# Shaping an antibody against a DUF3368 protein

The surface covered by the starting antibody combined hydrophobic strand residues near the target's N-terminus with the end of a helix and an adjoining charged loop. The target was a DUF3368 domain-containing protein from Bacteroidota, and the binder was an Fv, a pair of heavy and light variable domains.

Target: MIIVSDTSVITNLYQIGQLDILEELFSEIVIPQGVYEELEKLPEQKMQIDAINWITIRKIKDEARYFQLRKTLDRGESESIVLAIELRADALLIDEKKGRKIARESGVEVPGLLGVLWKQKLKA

Starting design: VH: EVQLVESGGGLVQPGGSLRLSCAASEITFSSATMRWVRQAPGKGLEWVSDIKSFGTTYYADSVKGRFSISRDNSKNTMYLQMSDLRAEDTAVYYCARTAETIGTRTEVWGQGTTVTVSS VL: DIQMTQSPASLSASVGDRVTISCQASQDSSSGPNWYQHKPGRAPKLLIFDTNKLATGVPSRFSGSGSGTHFTLTISSLQPEDIATYYCLQHGAYSITFGGGTKVEIK

Predicted structure:
């Protein structure tokens, strides 16, 4: 599966000590460069993210779509949606209501975090 | 080795209904994107519908409102409910399953099931 | 929706020839196309995904290239088992579109 994640999903899971759930569910995730740069702003989080081998960082190519999204969304959200489109991701992990709506309108699958955890529970 | 087996094809009159099934052998079905592709006699391949691993569905304009894709992960089976069938829906219907990571993509296809819509 | 125009519709070539098939999209997409081989009485087979990535088990004589709206599939040295119809496939936001196909025959 190809899973793209926004900053807040990673930070929230990190803060509750549950970041490894993403590896258990998906084996790997992809984050855009802008999300990685936001994560680096917290030194302890930076150290842990840099040590993780199941997170891949990618730069977006479609700058025109990015700038259009930036009219209503922040950098991390905009890059995450563009990257999800470019990679034909199976899901985008994004928790902000406006970002989720715009992602769905772009044809991107945006499961809820609880829905993702519930899917894991049913597989067990 | 993963195998997909389509079933439920047959002869049906215009305006009729059929349900196609796609049964998968011994795989992690729930994480895959499932797809229907058809080929009408003498024509090329035409995408019909997708169902993503988290349940979102997509349809070709030619079938939207008439066809409904679904999946039952507990049975490793995907379905295509076809309604209001027309002569142009006559085709071999293939199911396909995709497994994808960064830099890799594996597809498994069934052998197809034939739908004939005729008076 | 994206429309895909494939050319030529058919071609004949000799064993060992280099064969090139073109696919033109009606608009730029953010993702690259896939290429499929389809032989009569058999299921379609993925050859190339995401413009230029070789699928597992596909011979290295197959390659893909292109950007924007123009893409190509190349067979560097045509073999007898390569007789088939070849399709490009492209993603839009809500839909997926095959090209019309290119039938490849041996002289």
């Amino acid at each position: 599966m190809i899973i793209v994640s926004d900053t807040s999903v990673i930070t929230n899971l990190y803060q509750i000590g549950q970041l490894d759930i993403l590896e258990e569910l998906f084996s790997e995730i992809v984050i855009p460069q802008g999300v990685y740069e936001e994560l680096e702003k917290l030194p302890e989080q930076k150290m842990q993210i840099d040590a993780i081998n199941w997170i891949t960082i990618r730069k977006i190519k479609d700058e025109a779509r990015y700038f259009q999204l930036r009219k209503t969304l922040d950098r991390g959200e905009s890059e995450s949606i563009v990257l999800a489109i470019e990679l034909r991701a199976d899901a985008l992990l994004i928790d902000e209501k406006k970002g989720r709506k715009i992602a769905r309108e772009s044809g991107v699958e945006v499961p809820g975090l609880l829905g993702v955890l519930w899917k894991q529970k049913l597989k067990a | 080795e993963v195998q997909l087996v389509e079933s439920g094809g047959g002869l049906v009159q215009p305006g009729g209904s059929l349900r196609l099934s796609c049964a998968a052998s011994e795989i992690t079905f729930s994480s895959a994107t499932m797809r229907w592709v058809r080929q009408a006699p003498g024509k090329g391949l035409e995408w019909v519908s997708d169902i993503k691993s988290f349940g979102t569905t997509y349809y070709a304009d030619s079938v939207k409102g008439r066809f409904s894709i679904s999946r039952d992960n507990s049975k490793n089976t995907m379905y295509l409910q076809m309604s209001d069938l027309r002569a142009e829906d006559t085709a071999v219907y293939y199911c396909a399953r995709t497994a994808e990571t960064i830099g890799t993509r594996t597809e498994v296809w069934g052998q197809g099931t034939t739908v004939t819509v005729s008076s | 929706d994206i429309q895909m125009t494939q050319s030529p519709a058919s071609l004949s070539a000799s064993v060992g020839d280099r064969v090139t098939i073109s696919c033109q999209a009606s608009q730029d997409s953010s993702s690259g196309p896939n290429w499929y081989q389809h032989k009569p009485g058999r299921a379609p087979k993925l050859l190339i995904f995401d413009t230029n990535k070789l699928a597992t088990g596909v011979p290295s004589r197959f390659s893909g290239s292109g950007s924007g709206t123009h893409f190509t599939l190349t067979i560097s040295s045509l073999q007898p088992e390569d007789i088939a119809t070849y399709y490009c496939l492209q993603h839009g936001a809500y839909s997926i579109t095959f090209g019309g196909g290119t039938k490849v025959e041996i002289k």

Numbering is sequential along each chain rather than following an antibody scheme. Binder residues are marked heavy or light, and all others belong to the target. At the start, the heavy chain covered target M1, I2, V30, D90, A91 and E109, the light chain reached E86, and both met R88.

All structures and changes in binding came from computational prediction, with nothing measured at the bench. Each variant was built on and compared with the best design so far, called the template.

## 1. Light H91L

Light H91L increased predicted affinity. The histidine, in CDR-L3, had rested against target R88, and leucine did the same. Elsewhere, the light S30 backbone gained a hydrogen bond to target K61, and light Y94 gained one to the backbone of target S106. Leucine may have suited the aliphatic stem of the arginine better and let nearby loops settle. This variant became the template.

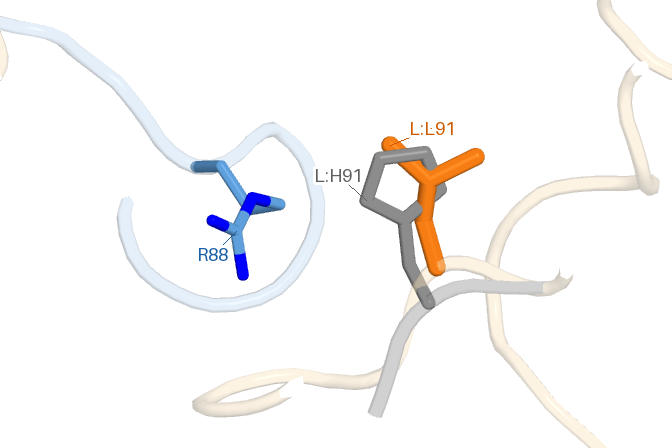
Light H91L beside target R88, with the old binder laid onto the new pose, the old side chain gray, the new one orange and the target blue. These views use one predicted model apiece and draw its polar contacts as dashes; the text follows the consensus of the predictions, so the two can differ.

## 2. Heavy D50R + heavy S53N + light S30Y

Predicted affinity decreased sharply with heavy D50R + heavy S53N + light S30Y. In CDR-H2, heavy D50 had formed a salt bridge with target R88, while heavy S53 touched M1 and hydrogen-bonded to D90. Light S30, in CDR-L1, had bonded to K61 and the E86 backbone. The variant could not be placed reliably, leaving its contacts unknown. An arginine facing R88 would be expected to repel it, but that edit was not tested alone.

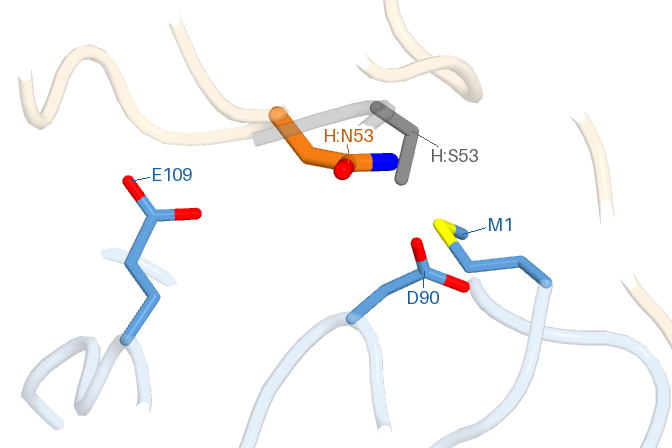
Heavy S53N with target M1, D90 and E109.

## 3. Heavy E100M + heavy I102L + light G92W

Heavy E100M + heavy I102L + light G92W was predicted to destabilize the complex greatly. In CDR-H3, heavy E100 had paired its backbone with target M1 and lain against I2, whereas methionine only grazed M1 and E28. Heavy L102 kept a backbone hydrogen bond to E28 but lost the isoleucine's hydrophobic contact with I2 and V30. In CDR-L3, light W92 lost the glycine's backbone bond to R88. A new salt bridge from light D28 to K61 apparently could not make up for loosening both loops.

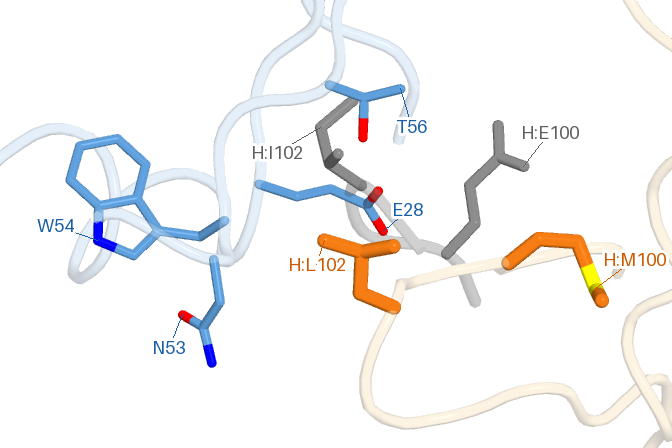
Heavy I102L + heavy E100M near target E28, N53, W54 and T56, with the old binder laid onto the new pose.

## 4. Heavy K52L

With heavy K52L, predicted affinity decreased. This CDR-H2 lysine had lain against target D90 and donated a hydrogen bond to the R88 backbone. Leucine preserved the D90 contact, but its side chain has no donor. Bonds from heavy T56 to E109 and from light S30 to K61 also disappeared. On this template, the polar losses seemed to outweigh new packing of heavy F54 against M1 and light A93 against I85.

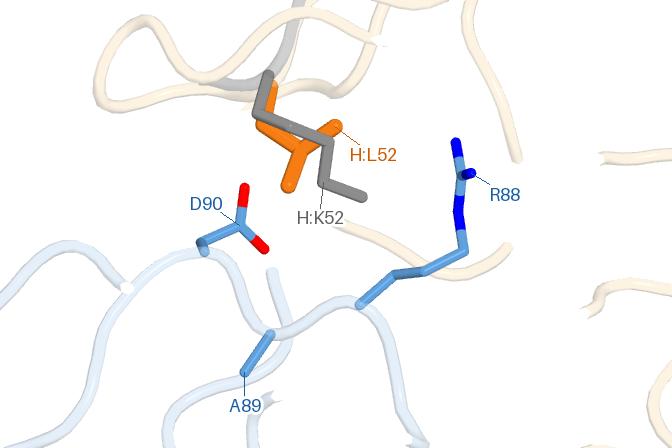
Heavy K52L beside target R88, A89 and D90.

## 5. Heavy F54Y + heavy Y58R + light Y94W

A large decrease in predicted affinity followed heavy F54Y + heavy Y58R + light Y94W. In CDR-H2, heavy F54 had nestled among target D90, A91, E109 and P111, and heavy Y58 had flanked R88. Light Y94, in CDR-L3, had bonded to the S106 backbone. No dependable arrangement emerged for the variant. Placing a positive charge near R88 and removing the light-chain hydroxyl were both plausible costs.

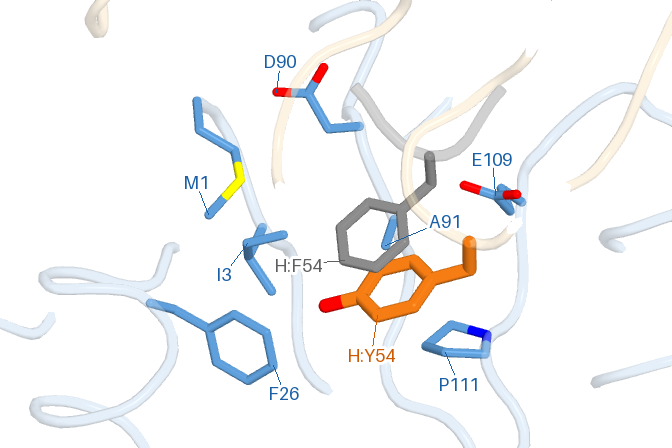
Heavy F54Y among target M1, D90, A91, E109 and P111.

## 6. Heavy T33R + heavy F54L + light A93L

Heavy T33R + heavy F54L + light A93L decreased predicted affinity steeply. Heavy T33, in CDR-H1, had only brushed target D90, heavy F54 had covered the patch around A91 and P111, and the light A93 backbone in CDR-L3 had bonded to R88. The new complex was too uncertain to interpret. Losing the aromatic ring or crowding the target loop with larger side chains could have contributed.

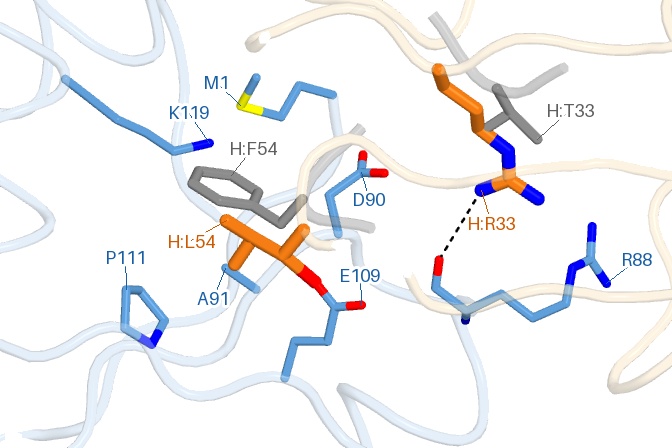
Heavy F54L + heavy T33R with target M1, R88, D90, A91, E109 and P111.

## 7. Light S30L

Light S30L left predicted affinity essentially unchanged. Leucine retained the backbone hydrogen bond to target K61 and the packing against E86, giving up the serine's bond to the E86 backbone. That bond was perhaps worth little, or was offset by the larger side chain. The template still carried only light H91L.

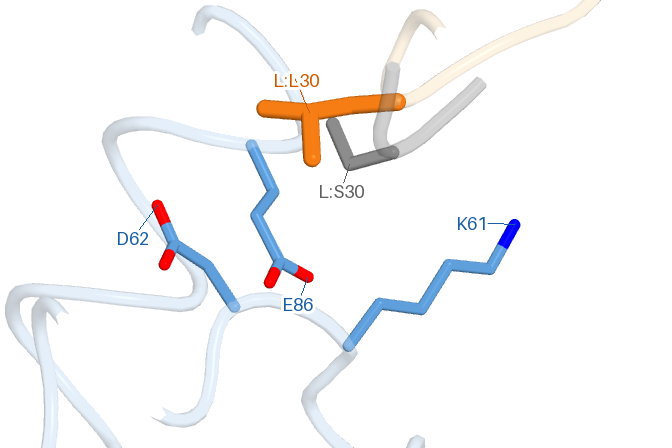
Light S30L near target K61, D62 and E86.

## 8. Heavy Y58S + heavy E100D + light G92P

Together, heavy Y58S + heavy E100D + light G92P were predicted to destabilize the complex severely. Heavy D100 preserved the contacts with target M1 and I2, but heavy S58 and light P92 both let go of R88. The antibody shifted, breaking the heavy D50 salt bridge and moving heavy K52 from R88 and D90 toward G107 and E109. This suggested that the residues surrounding R88 helped position the whole binder.

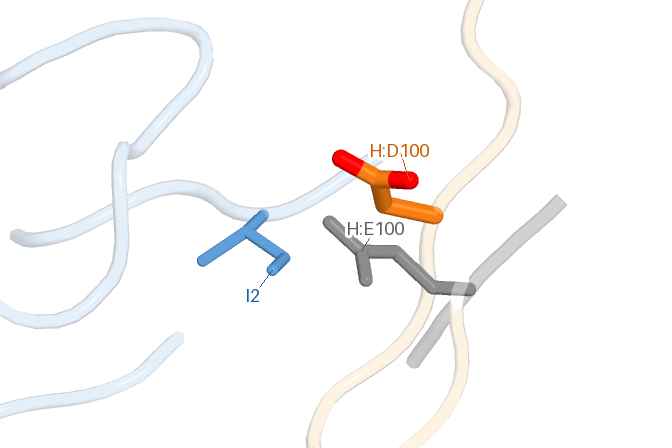
Heavy E100D beside target I2.

## 9. Heavy S31T + heavy T33P + heavy Y58F

Predicted affinity decreased with heavy S31T + heavy T33P + heavy Y58F. In CDR-H1, heavy T31 only skimmed target M1, where serine had packed, and heavy P33 remained marginal. Heavy F58 still lay against R88, so that contact did not require the hydroxyl. Light S30 and light Y94 lost their hydrogen bonds, although light D28 gained a salt bridge to K61. The cost may therefore have arisen partly far from the edits.

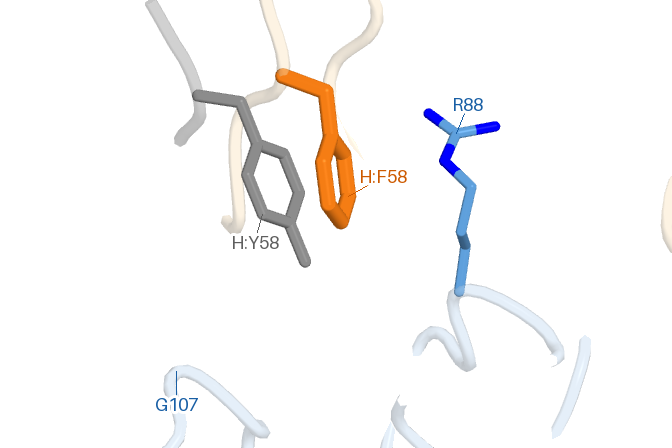
Heavy Y58F with target R88 and G107.

## 10. Heavy T98I + light S31L + light I96V

Heavy T98I + light S31L + light I96V was predicted to stabilize the complex. Light S31, in CDR-L1, had made no lasting contact, whereas leucine reached target L87 and R88. The shorter light V96, in CDR-L3, drew back from R88, and heavy position 98, in CDR-H3, had no persistent contact before or after.

Light D28 gained a salt bridge to K61 and light S95 a backbone bond to R88, while heavy T56 and light S30 lost hydrogen bonds. The leucine's added hydrophobic contact was a plausible explanation, but no variant isolated it. All three edits entered the template.

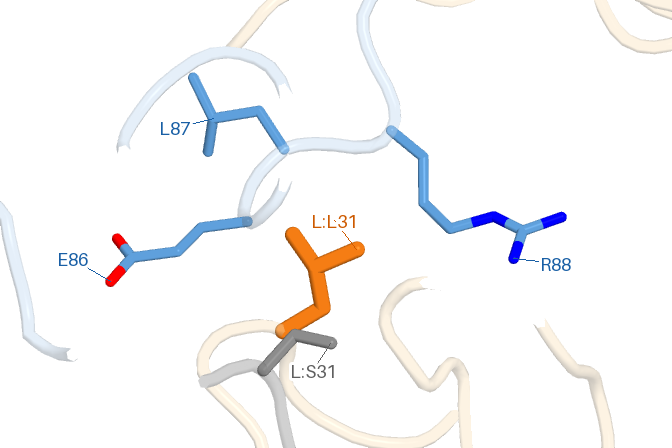
Light S31L beside target E86, L87 and R88.

## 11. Heavy D50F + heavy S53R + heavy F54N

With heavy D50F + heavy S53R + heavy F54N, predicted affinity decreased greatly. CDR-H2 gave up the acid paired with target R88, the small serine bonded to D90, and the ring against A91 and P111. The prediction offered no trustworthy placement, so the effects of charge, size and hydrophobicity could not be separated.

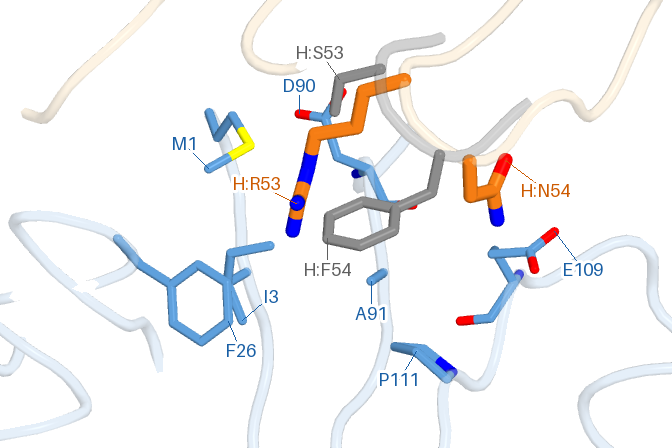
Heavy F54N + heavy S53R, laid onto the earlier design's pose, near target M1, D90, A91, E109 and P111.

## 12. Heavy D50P + heavy F54S + light S30E

Heavy D50P + heavy F54S + light S30E was predicted to destabilize the complex strongly. Proline could not replace the salt bridge to target R88, and serine offered little of the phenylalanine's surface. Light S30 had touched E86, so glutamate there risked repulsion. These remained chemical inferences, because the variant's position on the target was unresolved.

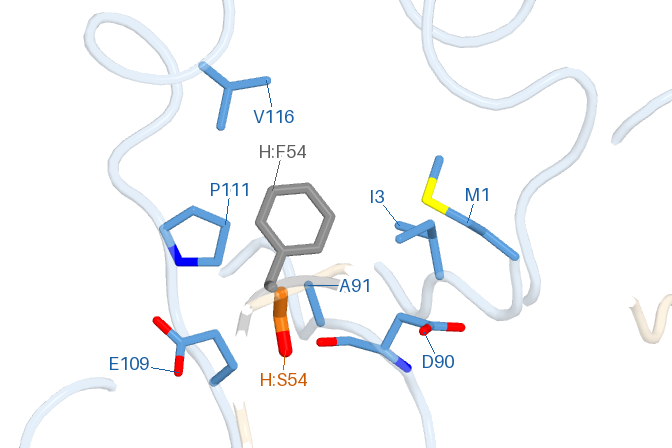
Heavy F54S, laid onto the earlier design's pose, among target M1, D90, A91, E109 and P111.

## 13. Light Y94L

Light Y94L decreased predicted affinity. The tyrosine had leaned on target I85 and hydrogen-bonded to the S106 backbone, while leucine did neither and merely brushed R88. Neighbouring light S95 lost its backbone bond to R88, although heavy K52 gained a salt bridge with D90. The site appeared to favor a long aromatic side chain with a polar tip.

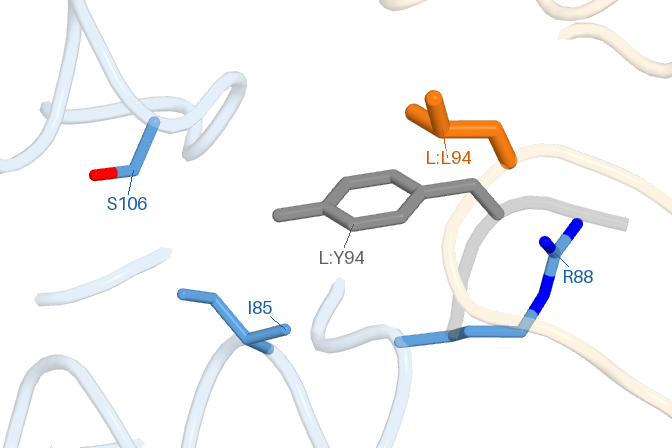
Light Y94L with target I85, R88 and S106.

## 14. Light G92W

On its own, light G92W was predicted to destabilize the complex. The backbone hydrogen bond to target R88 survived, so the contacts did not explain the result. Glycine may have allowed a CDR-L3 shape that other residues adopt less easily, which would also fit the earlier variants carrying tryptophan or proline here.

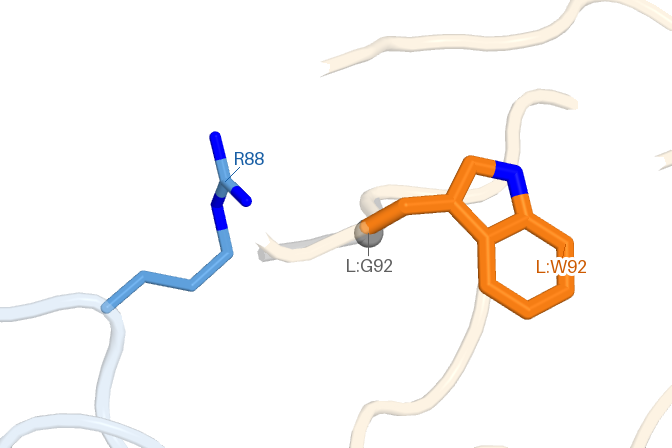
Light G92W beside target R88, with the old binder laid onto the new pose.

## 15. Heavy K52L

Heavy K52L, made on the current template, left predicted affinity about the same. The lysine's bond to the target R88 backbone vanished, and leucine made only glancing contact with R88, A89 and D90. The same edit had been costly in variant 4, so the edits from variant 10 apparently reduced reliance on this lysine. The template kept heavy K52.

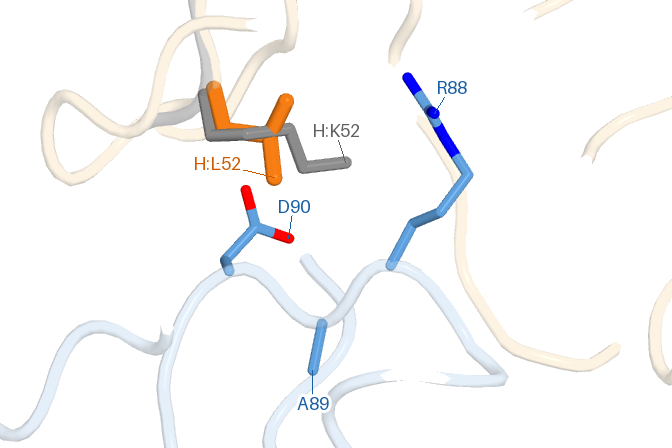
Heavy K52L near target R88, A89 and D90.

## 16. Heavy G103I

Predicted affinity held steady with heavy G103I. This CDR-H3 glycine had made no consistent contact. Isoleucine just reached target R58, and heavy I102 gained contact with L87. The position seemed to lie at the rim, where bulk was tolerated without clear benefit, and the edit was not carried forward.

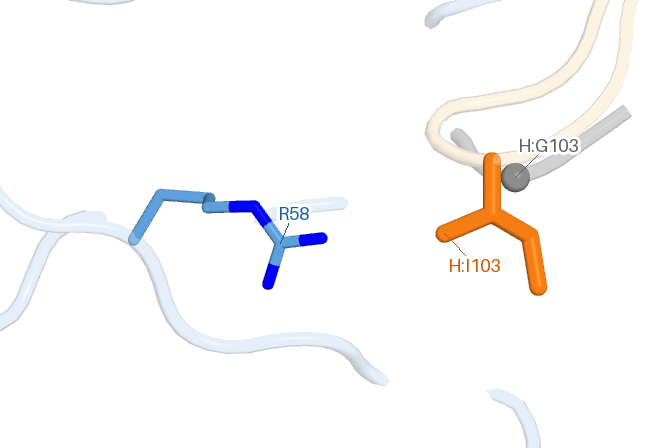
Heavy G103I beside target R58.

## 17. Heavy D50P + heavy S53N + heavy E100D

Heavy D50P + heavy S53N + heavy E100D brought a large decrease in predicted affinity. The original residues had engaged target R88, D90, M1 and I2, and no reliable structure showed what replaced those contacts. Heavy D100 had kept its contacts in variant 8, which pointed tentatively to the CDR-H2 edits.

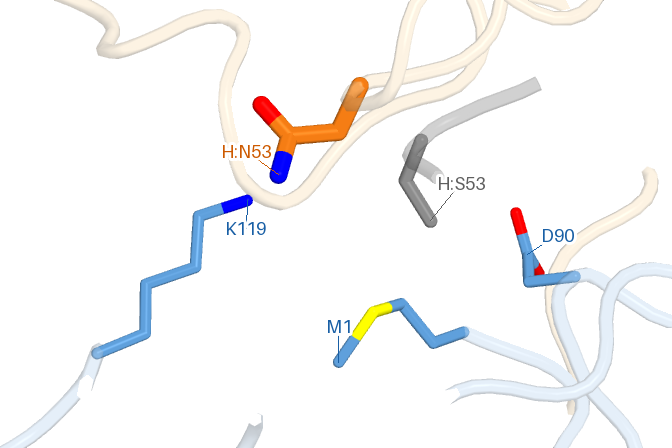
Heavy S53N, laid onto the earlier design's pose, with target M1, D90 and K119.

## The resulting design and the target's preferences

The best design was variant 10, which carried heavy T98I + light S31L + light H91L + light I96V. Its predicted affinity was far above that of the start, and its interface was modelled with confidence.

Final design: VH: EVQLVESGGGLVQPGGSLRLSCAASEITFSSATMRWVRQAPGKGLEWVSDIKSFGTTYYADSVKGRFSISRDNSKNTMYLQMSDLRAEDTAVYYCARIAETIGTRTEVWGQGTTVTVSS VL: DIQMTQSPASLSASVGDRVTISCQASQDSSLGPNWYQHKPGRAPKLLIFDTNKLATGVPSRFSGSGSGTHFTLTISSLQPEDIATYYCLQLGAYSVTFGGGTKVEIK

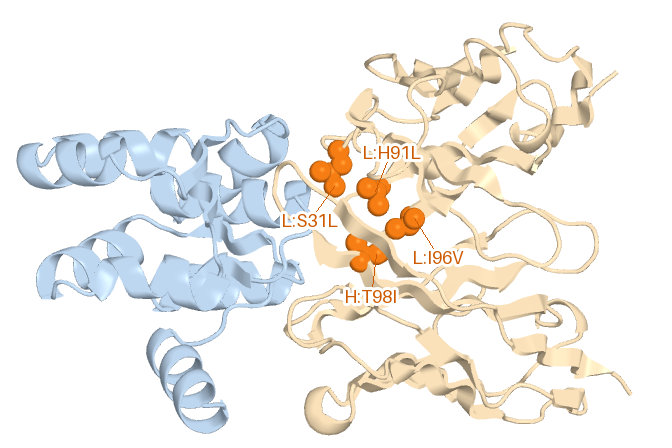
The whole final complex, with the target pale blue, the binder pale orange and side chains that differ from the start as orange spheres.

The predictions favored a binder that surrounded target R88. Heavy D50 supplied a negative charge, heavy Y58 an aromatic ring, and light L91 and light L31 aliphatic surface, while the CDR-L3 backbone supplied hydrogen bonds. Of the retained edits, only light H91L was tested alone. Single edits also supported glycine at light 92 and tyrosine at light 94.

Around target D90, the favored design kept a small hydrogen-bonding residue at heavy 53 and a phenylalanine at heavy 54 that reached A91 and P111. Heavy E100 held M1 through its backbone, and the branched heavy I102 covered I2 and V30. These positions were changed only in combinations, so their individual needs were less certain.

Light 30 tolerated leucine and heavy 103 isoleucine, while the value of lysine at heavy 52 depended on the template. The predictions argued against tryptophan at light 92 and leucine at light 94, and strongly against combinations that removed the acid facing R88, added positive charge beside it, or replaced heavy S53 or heavy F54.